Q: What surface does this antibody Fv cover on its target, a bacterial pyridoxamine 5'-phosphate oxidase N-terminal domain-containing protein?

The target sequence is: MRLKKPLERLFERERVCRVATAGLRGMPHLVPVCQVVAEGKIYFASGNDGRKALNLAANPRIAVTIDLYSDDWTHVKGVMVQGRARLHASGPRFRKIRALLYRKYPQYPREAALDESDSVVVEVTPTRVFTWGLGEPP

The starting heavy and light chains are: VH: EVQLQQSGAELVKPGASVKISCKASGYTFTKKLMNWVKQSRGKSLEWIGYILPAKDITNYNQRFKGKATLTVDKSSSTAYIQLNSLTSEDSAVYYCARNLDLTPSGLDYWGQGTSVTVSS VL: DIVMTQTTSSLSASLGDRVTISCRASQDIFGFLNWYQQKPDGTVKLLLYYASELQSGVPSRFSGSGSGTDYSLTISNLEPEDIATYYCQQSFDITPTFGGGTKLEIK

Computed backbone of the complex, before any changes:
């Protein structure tokens, strides 16, 4: 499944999303990441032996969310994407997504450079999408 | 260049155990999942499980839980499968195979296979 | 488990032919489909991954297509070294599964 264009624009516009992963034993891990979108898929970087990468190696199921809170609760908005992850440790996909991340976040090459020796690119293929307040069915 | 070299053929008695080795070279052993695959004579391929060498994290096909045990020796870049309580149904060729990346994905390099024959 | 079905178990073709091998999944696998070649000597190679991505060193006469539950492998300009059994495999689920295989023979 590919994200529809309005959702691609939402994930590209927003600076951070939250990703949930879990290993085979099921303890949730939920953290913010810096994401980009390409070809209807969500991408972010991770340390190659960090908790996200270890969880996804054992269990490639992932959930991703963006929420747009409002004190006027008739205007709360968001999206939750369930997906299946691939990890790219090297090669053309790693380099392409690194370039996209560096363009969206100039801080990356200066402060947290992504290198094949210590980083992976996580590719999220959407499998199910839920929205609220965006005009899309939940 | 990536190579996976498996130990030689085994002829074993019913009820015994066998341990097959798979020595990896040409890549960083701890950065890829190592899988094991069974192929009985004239049949398709059946996935047994994988191990992530860096953390000894394993995932097994339900049908092989209790039958197979996956381990690694990181210092020698060698993966192992131990098969217990062997029966004639365990007679097959066993392959080790590496994932493309850290997640379950395409198996990009395969060992040569190890034949196990269980005979009375 | 996701059942992978290759309805054609054996296929004969002539050198130079274009051959298509089909594979169907029992549920959507979202493009997480791989193709393998097993030579008569038992040697196994990855041909394609993620439905259509060509593995390094694999000739460009091999290609893959499909989405959802239906996938295919195409060999254009069949050559003698293509005598093999071809397996599809889903890697979407936590338990990957293989198709039954399609044995390709040259007439």
């Amino acid at each position: 499944m590919r994200l529809k264009k309005p959702l691609e624009r939402l994930f590209e516009r927003e600076r951070v999303c939250r990703v949930a992963t879990a290993g085979l034993r099921g303890m949730p891990h939920l953290v913010p990441v810096c994401q980009v979108v390409a070809e209807g898929k969500i991408y972010f970087a991770s340390g190659n032996d960090g908790r996200k990468a270890l969880n996804l190696a054992a269990n490639p199921r992932i959930a991703v969310t963006i929420d747009l809170y409002s004190d006027d609760w008739t205007h709360v908005k968001g999206v939750m994407v369930q997906g299946r992850a691939r990890l790219h440790a090297s090669g053309p996909r790693f380099r392409k997504i690194r370039a996209l991340l560096y363009r969206k976040y100039p801080q990356y090459p200066r402060e947290a450079a992504l290198d094949e020796s210590d980083s992976v690119v996580v590719e999220v293929t959407p499998t199910r999408v839920f929205t609220w307040g965006l005009g899309e069915p939940p | 260049e990536v190579q996976l070299q498996q130990s030689g053929a085994e002829l074993v008695k019913p009820g015994a155990s066998v341990k097959i080795s798979c020595k990896a070279s040409g890549y960083t052993f701890t950065k890829k999942l190592m899988n094991w695959v069974k192929q009985s004579r004239g049949k398709s391929l059946e996935w047994i499980g994988y191990i992530l060498p860096a953390k000894d994290i394993t995932n097994y096909n339900q049908r092989f839980k209790g039958k197979a045990t996956l381990t690694v020796d990181k210092s020698s870049s060698t993966a192992y499968i131990q098969l217990n309580s062997l029966t004639s149904e365990d007679s097959a060729v066993y392959y080790c195979a590496r994932n493309l990346d850290l997640t379950p994905s395409g198996l990009d390099y395969w060992g040569q296979g190890t034949s196990v024959t269980v005979s009375s | 488990d996701i059942v992978m079905t290759q309805t054609t178990s054996s296929l004969s073709a002539s050198l130079g032919d274009r051959v298509t091998i089909s594979c169907r999944a029992s549920q959507d696998i979202f493009g997480f489909l791989n193709w393998y070649q097993q030579k008569p000597d038992g040697t196994v190679k990855l041909l394609l991954y993620y439905a259509s991505e060509l593995q390094s060193g694999v000739p460009s006469r091999f290609s893959g297509s499909g989405s959802g539950t239906d996938y295919s492998l195409t060999i254009s300009n069949l050559e003698p070294e293509d005598i093999a059994t071809y397996y599809c495999q889903q890697s979407f689920d936590i338990t990957p599964t293989f198709g039954g295989g399609t044995k390709l023979e040259i007439k």

A: With each chain numbered sequentially, it covers a patch of strands bearing the target's Lys41, Arg84, Arg86, Leu87 and Thr127, a helical stretch from Leu54 to Ala58, and loop residues including Met1, Leu24 and Pro60. The surface mixes positive charges with hydrophobic spots. All structures and binding outcomes here come from computation, and none is an experimental measurement. Each step is compared with the template, the best design up to that point.

Q: What does changing heavy-chain leucine 102 to tyrosine do?

A: It is expected to hurt, so the template stays. The leucine, in CDR-H3, rests against the target's Leu87. With tyrosine there is no reliable pose, so its contacts are unknown, though a large ring may be hard to fit here.

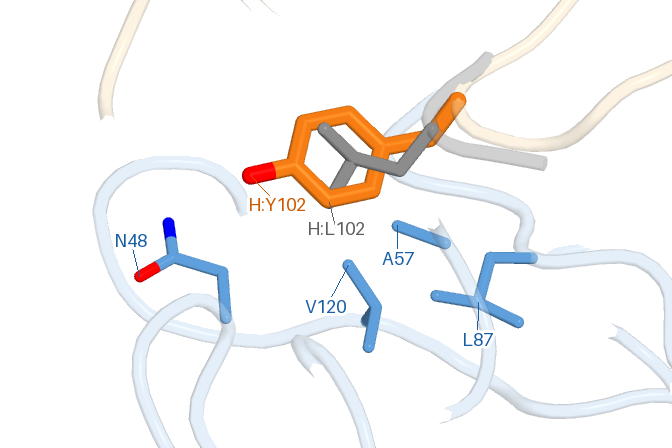
Heavy-chain leucine 102 to tyrosine near the target's Ala57, Leu87 and Val120, with the old side chain gray, the new one orange and target residues blue. In every panel, a dashed line is a polar contact in that particular model; some don't hold up in repeat predictions, and the text doesn't count them.

Q: And light-chain isoleucine 94 to leucine?

A: This variant is predicted to bind much more tightly and becomes the template. In CDR-L3, isoleucine touches only the target's Leu24, while leucine also reaches Asn59 and Arg61. The two are equally large, so branching farther from the backbone probably suits this surface better.

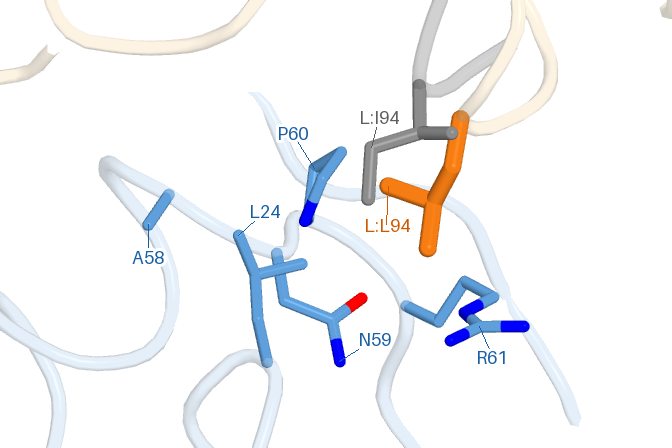
Light-chain isoleucine 94 to leucine, with the target's Leu24, Asn59 and Arg61.

Q: How does light-chain glutamate 53 to tryptophan fare?

A: It is expected to hurt badly and is dropped. The CDR-L2 glutamate only grazes the target's Arg86, and the tryptophan variant cannot be placed with confidence. Losing a negative charge near that arginine may matter, as may the added bulk.

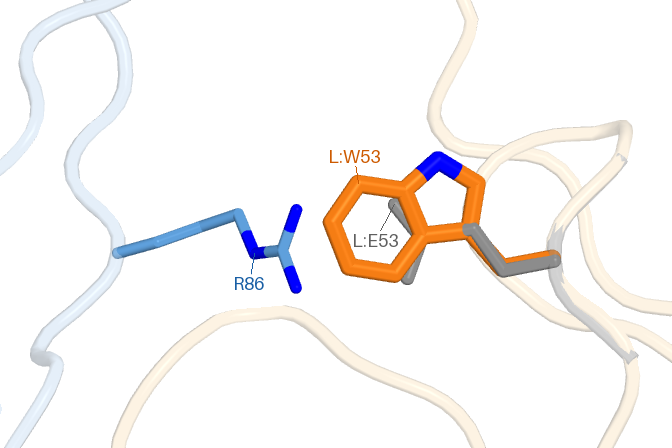
Light-chain glutamate 53 to tryptophan near the target's Arg86, with the variant laid onto the template's pose.

Q: What about light-chain glutamate 53 to tyrosine?

A: Much weaker binding is predicted, again without a trustworthy pose, so glutamate stays. Both replacements put a neutral ring in place of an acid near the target's Arg86, leaving the effects of charge and size unseparated.

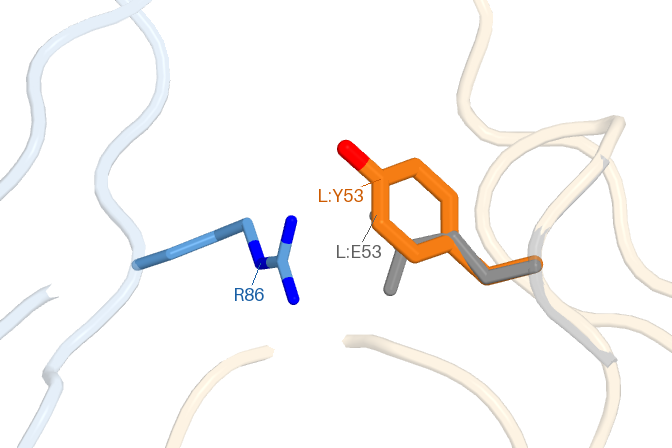
Light-chain glutamate 53 to tyrosine, overlaid on the template's pose beside the target's Arg86.

Q: What follows from light-chain phenylalanine 30 to asparagine?

A: The design is predicted to bind far more weakly, and the mutation is discarded. The CDR-L1 ring lies against the target's Met1 and Thr127, whereas the small, polar asparagine keeps only Thr127. Light-chain Phe92 also loses its packing against the target's Arg84, suggesting that the ring supports neighbouring contacts.

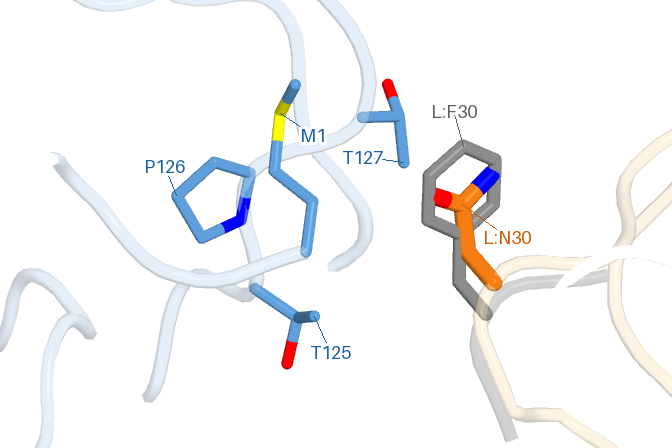
Light-chain phenylalanine 30 to asparagine, with the target's Met1 and Thr127.

Q: Suppose heavy-chain leucine 102 goes to phenylalanine?

A: That is expected to hurt a great deal, so leucine remains. The ring keeps the target's Leu87 and adds Ala89 and Val120, while heavy-chain Thr103 picks up the target's Pro60. These gains do not explain the result. Taken with tyrosine, it suggests that an aromatic ring fits poorly here, however much it touches.

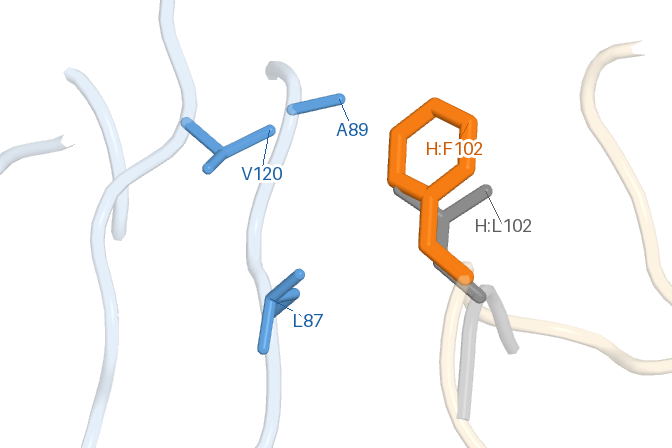
Heavy-chain leucine 102 to phenylalanine among the target's Leu87, Ala89 and Val120.

Q: What comes of heavy-chain aspartate 101 to glutamate?

A: It is expected to help greatly and is carried forward. Both acids form a salt bridge from CDR-H3 to the target's Arg86. Elsewhere, heavy-chain Thr103 gains the target's Pro60, and light-chain Phe32 loses the target's Thr125. Glutamate's extra methylene may allow a more relaxed bridge, though the contacts alone do not account for so large an effect.

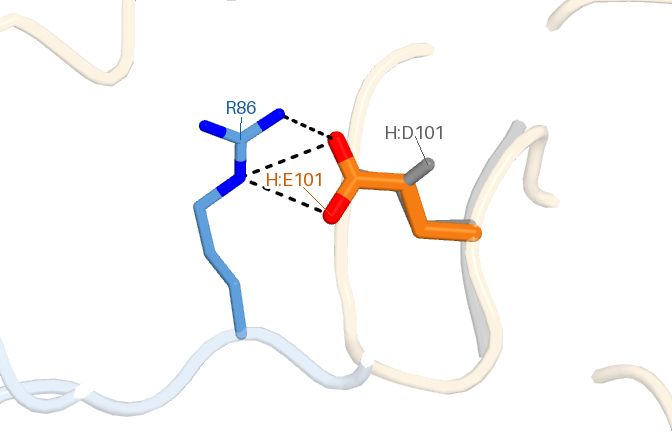
Heavy-chain aspartate 101 to glutamate beside the target's Arg86.

Q: And light-chain phenylalanine 92 to asparagine?

A: Binding is predicted to weaken, and the template is unchanged. This CDR-L3 position keeps its backbone hydrogen bond to the target's Arg84, but the ring's packing against Arg84 and Thr127 disappears. Light-chain Phe32 regains the target's Thr125, which apparently does not make up for the lost ring.

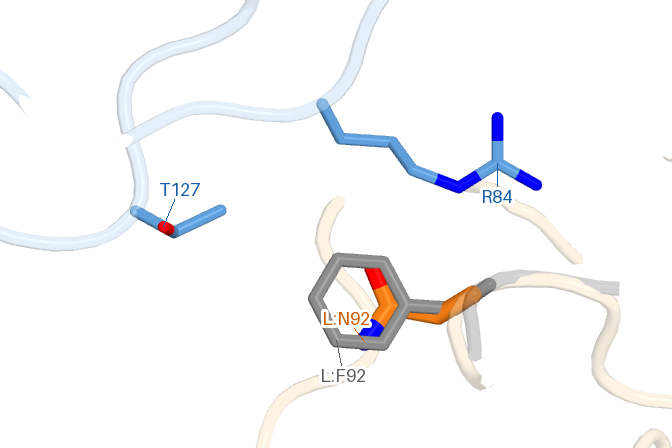
Light-chain phenylalanine 92 to asparagine, with the target's Arg84 and Thr127.

Q: Where does heavy-chain threonine 103 to serine lead?

A: Predicted binding is about the same, so threonine stays. Threonine sits against the target's Pro60 and Leu87, and serine against Ala57 and Leu87. With one contact traded for another, threonine's methyl group seems dispensable.

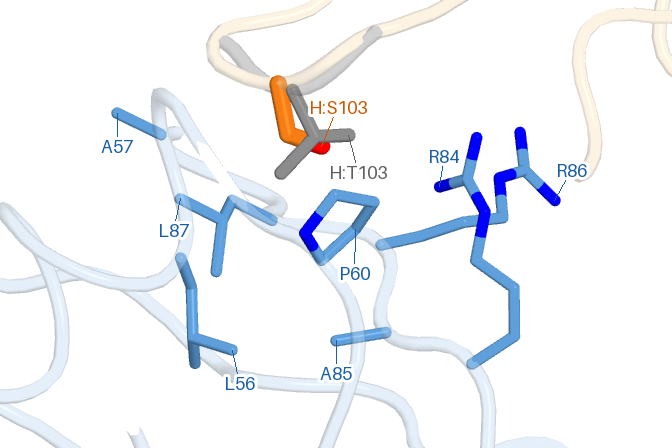
Heavy-chain threonine 103 to serine near the target's Ala57, Pro60 and Leu87.

Q: What happens with heavy-chain lysine 55 to glutamate?

A: This design is predicted to bind more tightly and takes over as the template. The CDR-H2 lysine hardly meets the target's Leu54 by this step, whereas glutamate lies against it and forms a salt bridge with Arg51. Turning a like charge into an opposite one probably drives the gain. Heavy-chain Leu52 and Ile57 also pick up the target's Ala57 and Arg25, respectively, while light-chain Leu94 lets go of the target's Leu24.

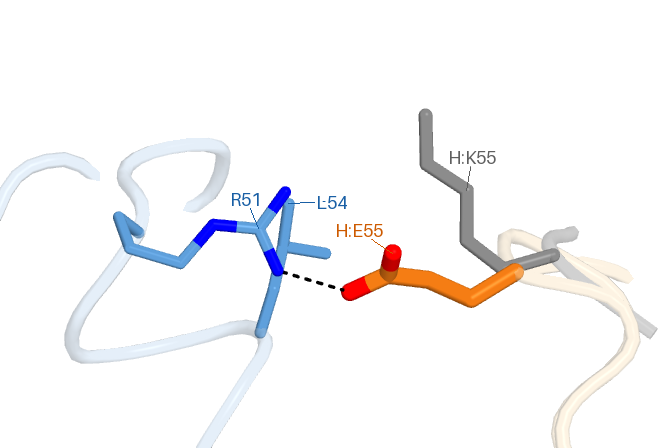
Heavy-chain lysine 55 to glutamate, with the target's Arg51 and Leu54.

Q: How about heavy-chain leucine 102 to isoleucine?

A: Little difference is expected, and leucine is retained. Isoleucine holds on to the target's Leu87 and adds Ala57. Set beside the two rings, this suggests that the site accepts a medium aliphatic side chain with either branching pattern.

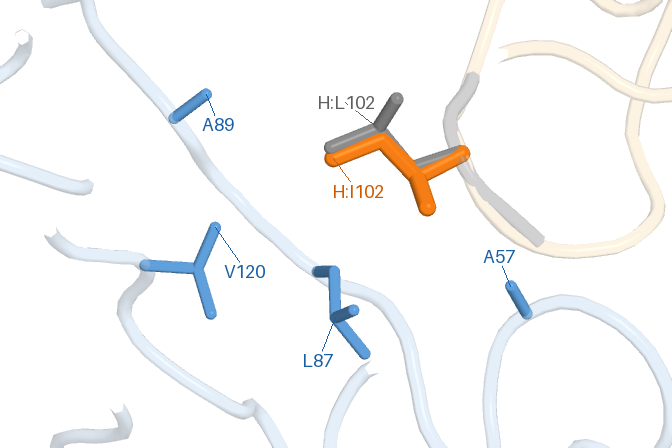
Heavy-chain leucine 102 to isoleucine near the target's Ala57 and Leu87.

Q: What is the effect of light-chain tyrosine 49 to glutamine?

A: It is expected neither to help nor to hurt, and it is not adopted. At this framework position, both side chains only brush the target's Arg86. Light-chain Glu53 gains a salt bridge to that arginine, but with no net predicted benefit.

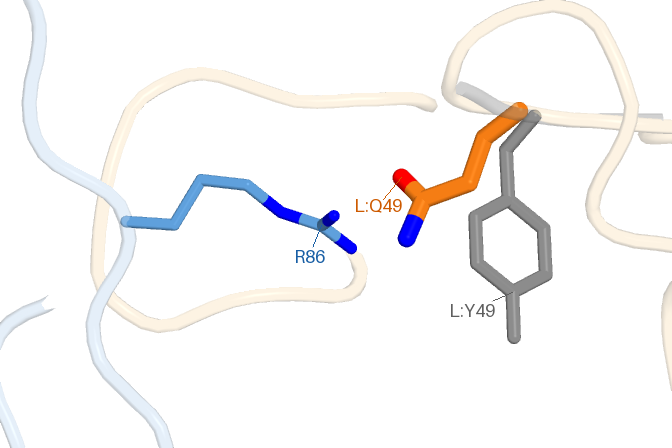
Light-chain tyrosine 49 to glutamine beside the target's Arg86.

Q: And light-chain phenylalanine 30 to leucine?

A: The variant is predicted to bind more weakly, so phenylalanine stays. Like asparagine, leucine keeps the target's Thr127 but misses Met1. Hydrophobic character alone appears insufficient, and the ring's reach probably matters.

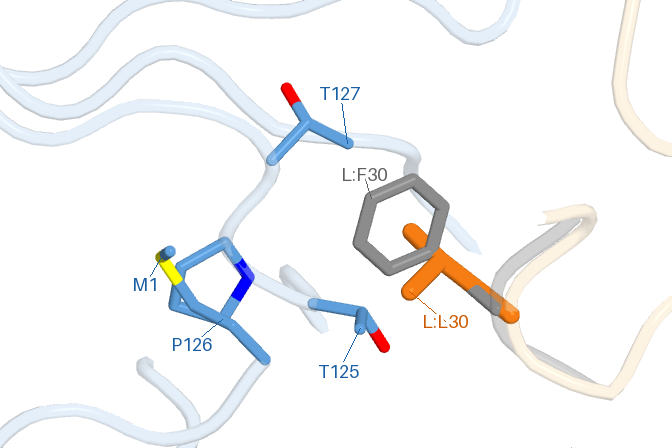
Light-chain phenylalanine 30 to leucine, with the target's Met1 and Thr127.

Q: What does heavy-chain leucine 52 to phenylalanine bring?

A: No real change in binding is predicted, and the template keeps leucine. This CDR-H2 residue touches the target's Ala57, and the ring extends to Leu54 as well. There seems to be room along the helix, but little reward for filling it.

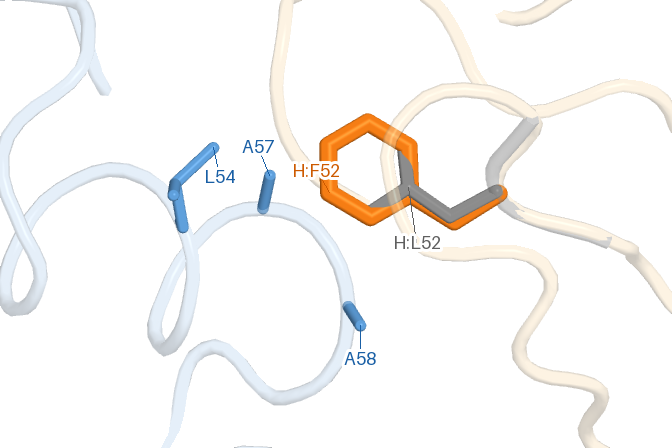
Heavy-chain leucine 52 to phenylalanine beside the target's Leu54 and Ala57.

Q: How does light-chain phenylalanine 32 to tyrosine turn out?

A: It is expected to hurt severely and is set aside. Both rings lie against the target's Arg84 and Arg86 from CDR-L1, and tyrosine adds a hydrogen bond to the Arg84 backbone. The contacts offer no explanation for the loss. Possibly the hydroxyl crowds the site, or costs more to strip of water than its bond repays.

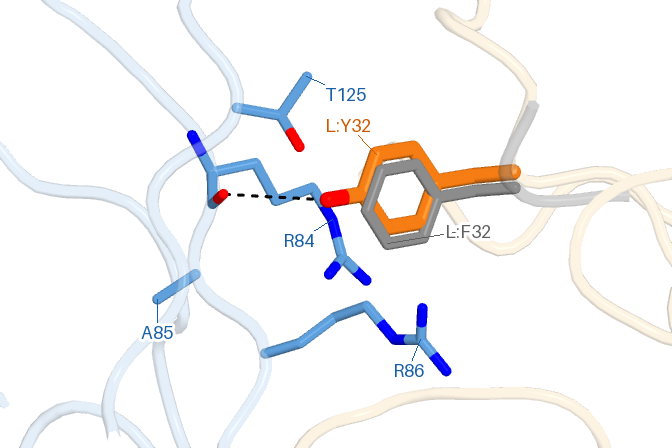
Light-chain phenylalanine 32 to tyrosine, with the target's Arg84 and Arg86.

Q: And light-chain phenylalanine 32 to isoleucine?

A: Weaker binding is predicted, so phenylalanine is kept. Isoleucine touches the target's Arg84 but no longer Arg86, which instead gains packing from heavy-chain Glu101 and a salt bridge from light-chain Glu53. Heavy-chain Leu52 loses the target's Ala57, and light-chain Tyr50 loses its hydrogen bond to the target's Lys41. Together with tyrosine, this suggests that the site prefers a flat, unsubstituted ring against both arginines.

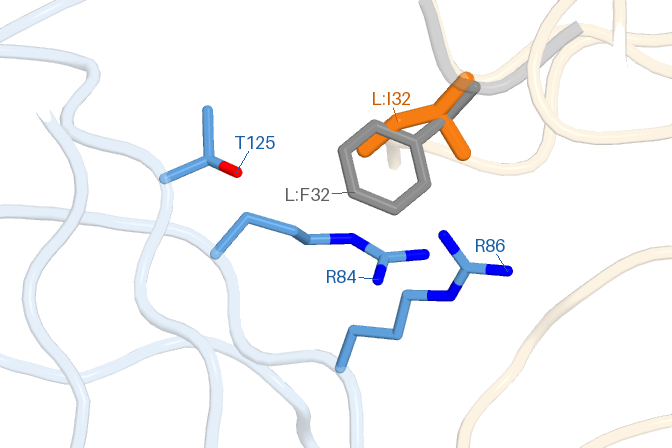
Light-chain phenylalanine 32 to isoleucine, with the target's Arg84 and Arg86.

Q: Which design comes out best overall?

A: It combines light-chain isoleucine 94 to leucine, heavy-chain aspartate 101 to glutamate and heavy-chain lysine 55 to glutamate. It is predicted to bind far more tightly than the start, with a confidently modelled interface.

Its sequences are: VH: EVQLQQSGAELVKPGASVKISCKASGYTFTKKLMNWVKQSRGKSLEWIGYILPAEDITNYNQRFKGKATLTVDKSSSTAYIQLNSLTSEDSAVYYCARNLELTPSGLDYWGQGTSVTVSS VL: DIVMTQTTSSLSASLGDRVTISCRASQDIFGFLNWYQQKPDGTVKLLLYYASELQSGVPSRFSGSGSGTDYSLTISNLEPEDIATYYCQQSFDLTPTFGGGTKLEIK

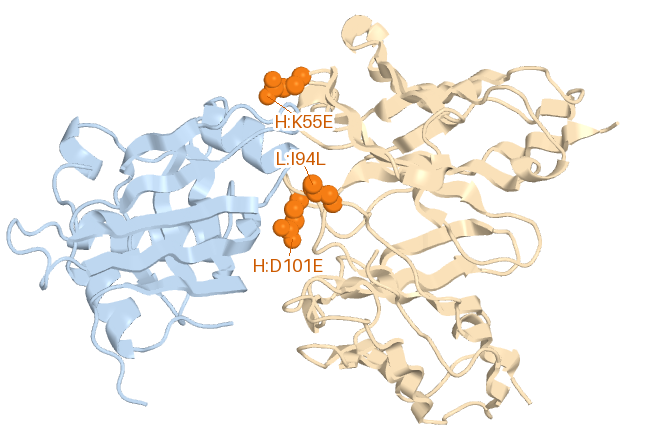
The whole final complex, with the target pale blue, the binder pale orange and side chains that differ from the start as orange spheres.

Q: What does this target want from a binder?

A: The predictions favor glutamates facing its arginines: heavy-chain Glu55 for Arg51 and heavy-chain Glu101 for Arg86, with light-chain Glu53 kept nearby. They favor phenylalanine at light-chain positions 30, 32 and 92, covering the target's Met1, Arg84, Arg86 and Thr127. Medium aliphatic side chains suit two other sites: light-chain Leu94 against the target's Asn59 and Arg61, and leucine or isoleucine at heavy-chain position 102 against the target's Leu87.

The modelled interface also rests on residues never varied here. The backbones of heavy-chain Pro104 and light-chain Ser91 hydrogen-bond to the target's Arg84, while heavy-chain Tyr50 bonds to the backbone of the target's Ala58 and light-chain Tyr50 to the target's Lys41. Heavy-chain positions 52 and 103 and light-chain position 49 each tolerate the one alternative tried.

The predictions argue against aromatic rings at heavy-chain 102 or light-chain 53, smaller side chains in place of the three light-chain phenylalanines, a hydroxyl on light-chain Phe32, and lysine facing the target's Arg51. On this surface they favor matching shape and charge over simply adding contacts.